The binder covers a mostly helical patch of the response regulator EvgA from Enterobacteriaceae, where nonpolar side chains lie alongside histidine, asparagine and lysine.

Target sequence: MNAIIIDDHPLAIAAIRNLLIKNDIEILAELTEGGSAVQRVETLKPDIVIIDVDIPGVNGIQVLETLRKRQYSGIIIIVSAKNDHFYGKHCADAGANGFVSKKEGMNNIIAAIEAAKNGYCYFPFSLNRFVGSLTLRDPLI

Starting sequence of the 67-residue minibinder: SKREKKRFKRRLRQLKKRVDKVKDEELKRLLREFIKQIENDVDDDDEEDFEEVIFEIDLIAFLIDNQ

A model of the two together, with the target as the first chain:
Amino acid sequence: MNAIIIDDHPLAIAAIRNLLIKNDIEILAELTEGGSAVQRVETLKPDIVIIDVDIPGVNGIQVLETLRKRQYSGIIIIVSAKNDHFYGKHCADAGANGFVSKKEGMNNIIAAIEAAKNGYCYFPFSLNRFVGSLTLRDPLI
Amino acid sequence: SKREKKRFKRRLRQLKKRVDKVKDEELKRLLREFIKQIENDVDDDDEEDFEEVIFEIDLIAFLIDNQ
């Protein structure tokens, strides 16, 4: 599997890169702004896109919405440096496969990818229907 | 607070020692740059945003631990 990282924080990019390489995920590109993101994803056709919410230009939520509107079918994981549980439902409704707070542990990004590979969703949620890496279930698994 | 500032400085000194053992020279350079930036931020006694300092310290520790 391969991925694109979209994040402008150098430490976060390095951490995500390390996680992906250790899990045998090839990195096709590392982008630091949102303005070129949709075009780069359509050109490179990654299996996974990891998008920080707070990037320069077009923000990460807008990139997500545009990719899904344009029929990108790959895995999209939204990441945030904030504990923004508020965004989880919006990201799910917009078609993300998961939402992860980077402050709650970087390993949750891998958990979200693994859930998405198995046809599940990964969102912070108040319902206690799931334990471990799963917070929501996609019925079209 | 002065107490929190001393705690962060102690943790940063420990991270500096661990960074010296990082084999990837490009990563080592990146980590040193951020440790220096955090030290400058912590030395500023005004209303620093502890959450950003903690987040960056935790990322540095994560990168060292997952070499």

All structures and binding outcomes here are computed rather than measured. Each candidate is made from, and compared with, the best design so far, called the reference. Residues belong to the binder unless marked as the target's.

## Candidate 1

Problem. F8, in helix 1, makes no lasting target contact. Is F8→L predicted to make a better binder?

Solution. Yes, and it becomes the reference. L8 has no lasting contact either, so the interface does not explain the gain.

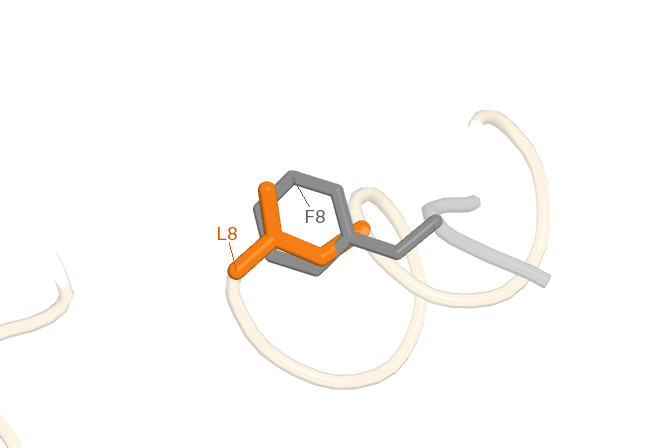
F8→L, with the old side chain gray and the new orange; target residues, blue in close-ups, are too distant to appear. In every panel, a dashed line is a polar contact in that particular model; the description keeps to bonds found in a majority of the models.

## Candidate 2

Problem. In helix 3, E51 forms a salt bridge with target K103, and E52 grazes target H9. With E51→L and E52→V, how would predicted affinity compare?

Solution. It is far lower, and no reliable binding pose emerges. Losing the salt bridge may contribute, but the replacements are not tested separately.

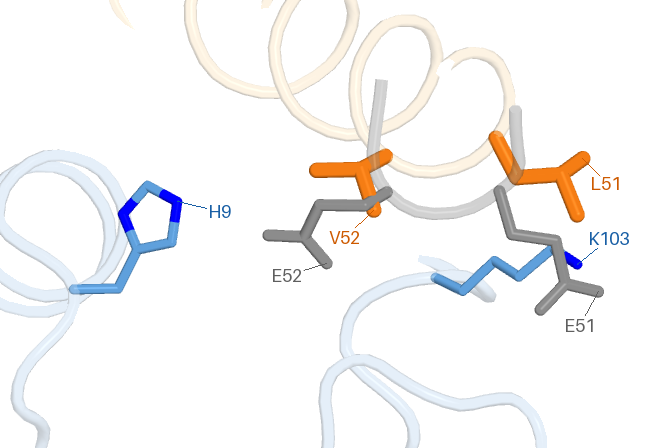
E51→L and E52→V with target H9 and K103.

## Candidate 3

Problem. L30, in helix 2, touches target P10 and L11. In helix 3, F55 meets target A81, K102 and K103; L59 meets target L11, A12 and M106; and L63 meets target A14 and A15. Is combining L30→W, F55→Y, L59→W and L63→M a predicted improvement or regression?

Solution. A large regression, leaving the binder's placement uncertain. Bulky tryptophans may overcrowd sites that accommodate leucine.

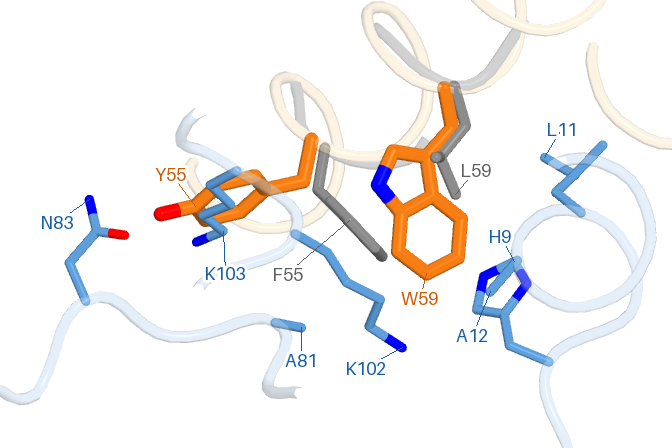
L59→W and F55→Y overlaid on the reference pose, near target L11, A12, A81 and K102.

## Candidate 4

Problem. In helix 3, E56 hydrogen-bonds to target H9 and rests against target H9 and L11, while N66 makes backbone hydrogen bonds with target N18 and K22. Do E56→W and N66→D, with L30→F and F55→Y at the packing sites above, compromise predicted recognition?

Solution. Yes, severely, and no dependable pose remains. Added aromatic bulk and the loss of E56's carboxylate are plausible causes.

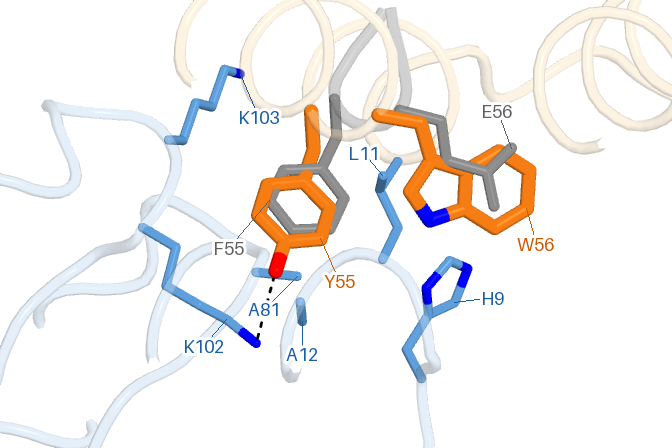
F55→Y and E56→W near target H9, L11, A81 and K103.

## Candidate 5

Problem. Is E56→I alone, replacing the hydrogen-bond partner of target H9, expected to make a better binder?

Solution. No, a worse one. I56 only brushes target H9 and L11, and binder L59 loses contact with target A12. Isoleucine's side chain cannot hydrogen-bond, which probably matters beside histidine.

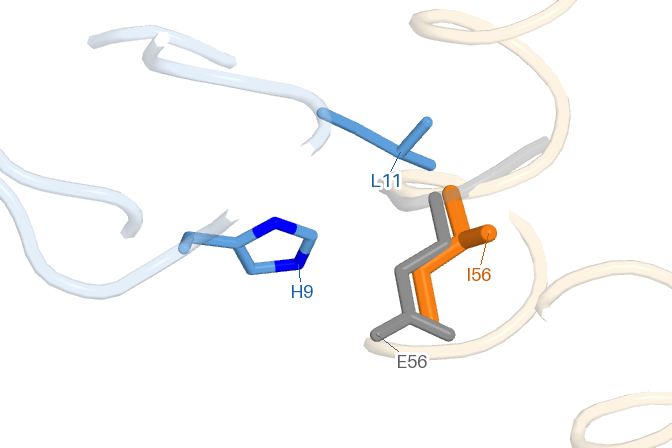
E56→I with target H9 and L11.

## Candidate 6

Problem. L31, in helix 2, grazes target L11. Imagine L31→F with E51→L, L63→E and N66→T, altering the partners of target K103, A14, A15, N18 and K22. How would modelled affinity compare?

Solution. It falls far below the reference, without a trustworthy pose. Possible causes include removing the salt bridge and setting a charge against nonpolar alanines.

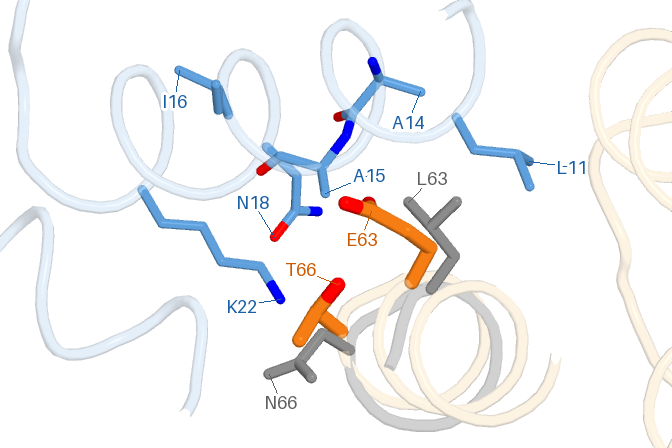
L63→E and N66→T overlaid on the reference pose, near target A14, A15, N18 and K22.

## Candidate 7

Problem. In helix 3, I60 touches target L11, and F62 covers target A15, L19 and M106. Are I60→K and F62→V, with L31→M near target L11 and E51→Y at the salt bridge, a predicted improvement or regression?

Solution. A large regression, with the docking unresolved. Lysine brings charge to a nonpolar contact and valine offers less surface than phenylalanine, though neither can be singled out as the cause.

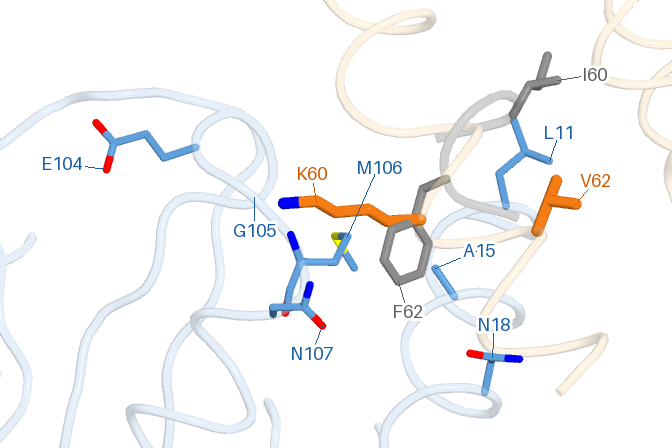
F62→V and I60→K overlaid on the reference pose, near target L11, A15 and M106.

## Candidate 8

Problem. L30→T, F55→I, E56→Q and L59→P alter residues whose partners include target H9, L11 and K102. Is predicted recognition compromised?

Solution. Yes, badly, and the binder cannot be placed reliably. Proline lacks the backbone hydrogen that helices use for bonding and may disrupt helix 3, although the other replacements could contribute.

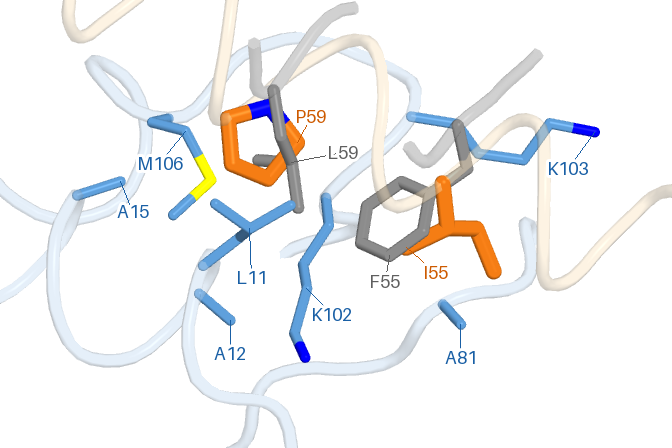
L59→P and F55→I near target L11, A12, K102 and M106.

## Candidate 9

Problem. E56→S puts a small polar residue in place of the glutamate bonded to target H9. Is this a better binder by prediction?

Solution. No, a far worse one. S56 scarcely reaches target H9 and L11, and binder F34 loses contact with that histidine. Polarity alone seems insufficient, perhaps because serine is short and uncharged.

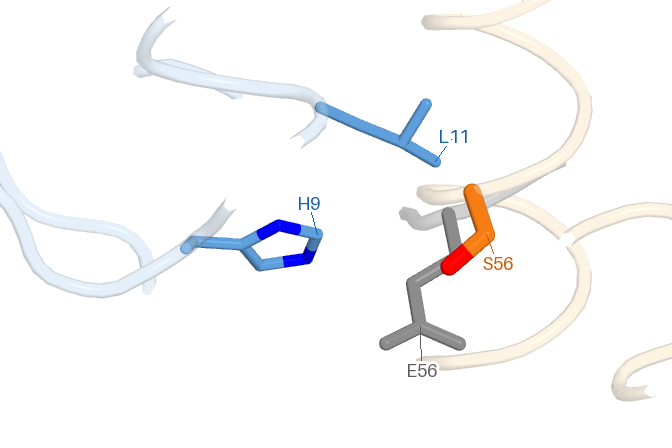
E56→S with target H9 and L11.

## Candidate 10

Problem. F34, in helix 2, lies against target H9, P10 and L11, and N66 bonds to target N18 and K22. With F34→S and N66→T, how would computed affinity compare?

Solution. It is roughly unchanged, so the reference stays. S34 touches only target L11, while T66 hydrogen-bonds to target N18 and keeps the backbone bond with target K22. The ring may be dispensable, unless threonine compensates for its loss.

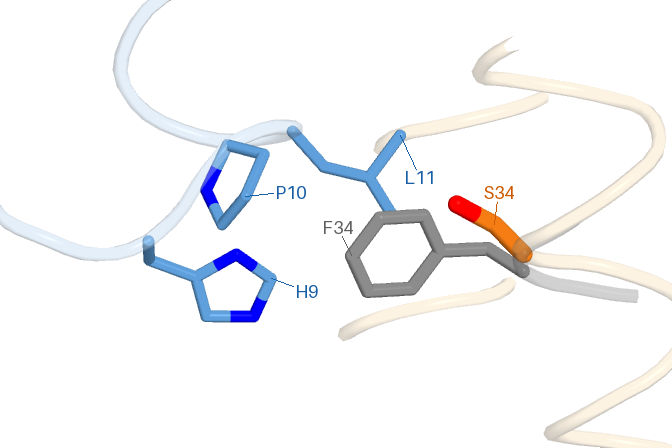
F34→S with target H9, P10 and L11.

## Candidate 11

Problem. E39, in helix 2, has no persistent target contact, while F55 meets target A81, K102 and K103. Is E39→T with F55→L a predicted improvement or regression?

Solution. An improvement, and both replacements carry forward. L55 keeps the same partners and T39 gains none. Leucine may fit better against the alanine and the lysines' hydrocarbon stems, but either replacement could be responsible.

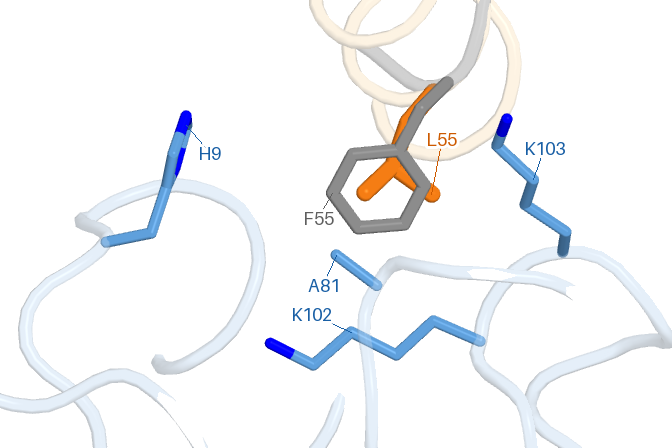
F55→L with target H9, A81, K102 and K103.

## Candidate 12

Problem. Does E56→D, shortening the acid that meets target H9 and L11, compromise modelled recognition?

Solution. No, recognition is about the same, and the reference stands. D56 no longer packs against target H9 but still hydrogen-bonds to it and touches target L11. Set beside isoleucine and serine, this suggests that the carboxylate matters more than its exact reach.

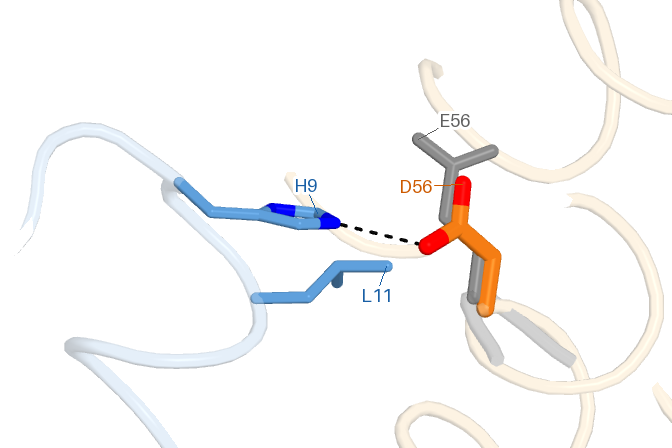
E56→D with target H9 and L11.

## Candidate 13

Problem. F34→Y adds a hydroxyl to the ring covering target H9, P10 and L11. Is a better binder predicted?

Solution. No, it is essentially no different and is not kept. Y34 retains those contacts, and its hydroxyl apparently adds little.

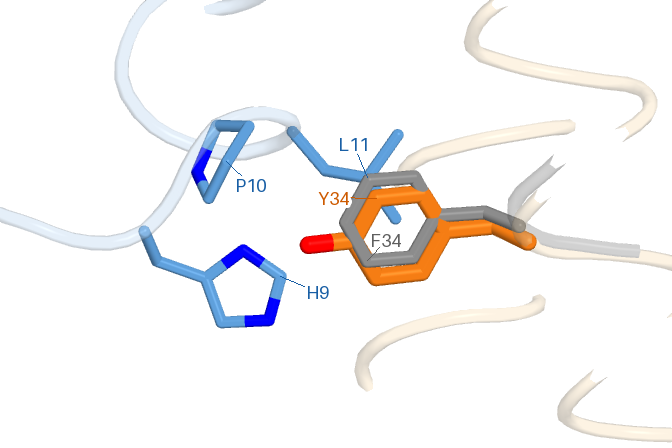
F34→Y with target H9, P10 and L11.

## Candidate 14

Problem. Q37 and D41 in helix 2 and I57 in helix 3 lack stable target contacts, whereas E56 bonds to target H9. With Q37→K, D41→I, E56→D and I57→L, how would predicted affinity compare?

Solution. It is higher, and this becomes the reference. D56 holds target H9 and L11, while the others still make no stable contact. Since E56→D alone is neutral, the gain probably involves the others, perhaps through helix stability or overall charge; the contacts do not explain it.

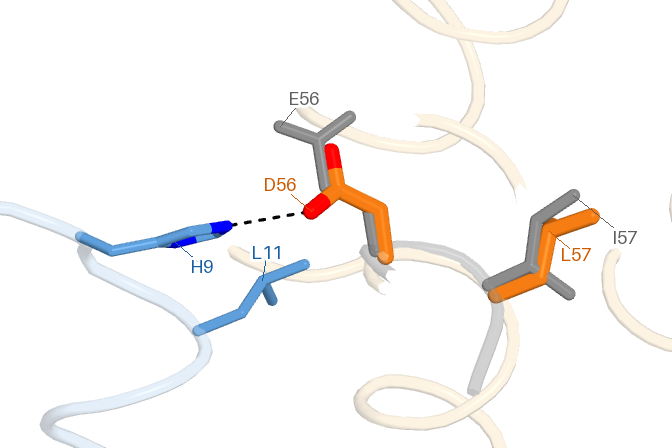
E56→D and I57→L with target H9 and L11.

## Candidate 15

Problem. L30 rests on target P10 and L11. Is L30→R an improvement or a regression in predicted binding?

Solution. A regression. R30 keeps no lasting target contact, and binder F34 loses its packing against target H9. Charged arginine is probably a poor match for proline and leucine.

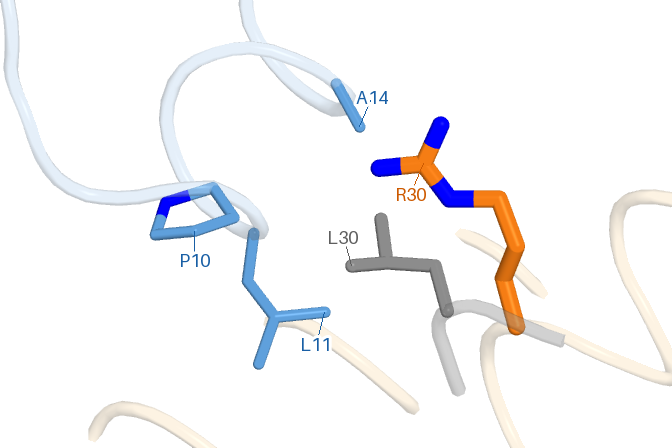
L30→R with target P10, L11 and A14.

## Candidate 16

Problem. K6 and V19, in helix 1, have no regular target partners. Do K6→R and V19→A compromise predicted recognition?

Solution. No, it is essentially unaffected, and neither is kept. R6 and A19 also lack partners, consistent with helix 1 lying outside the interface.

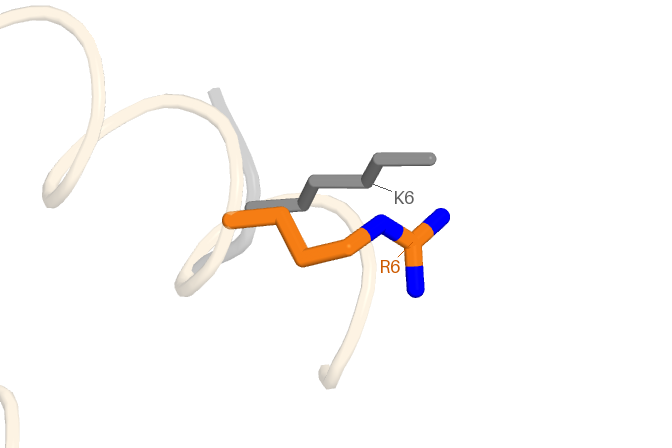
K6→R, with no target residue near enough to draw.

## Candidate 17

Problem. L30, F34 and L59 all touch target L11 and its neighbours, and E51 pairs with target K103. Are L30→E, F34→P, E51→L and L59→F predicted to make a better binder?

Solution. No, a far worse one. E30 has no lasting contact, P34 touches only target L11, and L51 meets target K103 without a salt bridge. F59 adds target A15 and K102 to its partners, binder L55 gains target K103, and binder F62 gains target N18. This extra packing apparently cannot offset the losses and a possible proline distortion of helix 2.

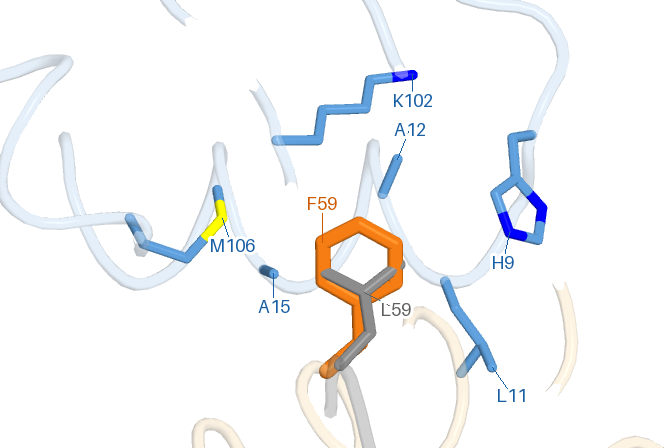
L59→F near target L11, A12, A15, K102 and M106.

## What the predictions favor

The best design is candidate 14, which carries F8→L, Q37→K, E39→T, D41→I, F55→L, E56→D and I57→L and is predicted to bind far better than the start.

Final sequence: SKREKKRLKRRLRQLKKRVDKVKDEELKRLLREFIKKITNIVDDDDEEDFEEVILDLDLIAFLIDNQ

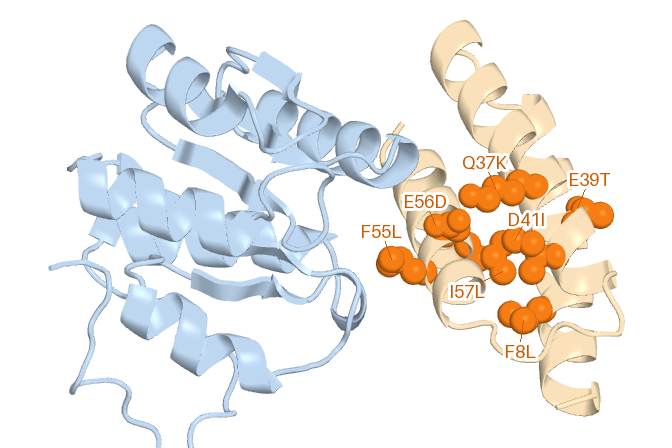
The final complex, with the target pale blue, the binder pale orange and side chains changed from the start as orange spheres.

The predictions favor a nonpolar cluster around target L11, supplied by binder L30, F34, L59 and I60. Binder F62 and L63 extend it over target A14, A15, L19 and M106, and binder L55 covers target A81 and K102. Position 34 appears tolerant, accepting tyrosine or, alongside N66→T, serine.

The clearest polar preference is for aspartate or glutamate at binder position 56, hydrogen-bonded to target H9. The best design also keeps E51's salt bridge to target K103 and N66's backbone bonds with target N18 and K22. Every candidate replacing E51 fares far worse, though always with other changes present. Positions outside the interface deserve attention too, since every improvement includes one.

The predictions disfavor isoleucine or serine at 56 and arginine at 30. Less certainly, because the evidence comes from combined replacements, they argue against proline in the contacting helices and against charges or much bulkier rings in the nonpolar cluster.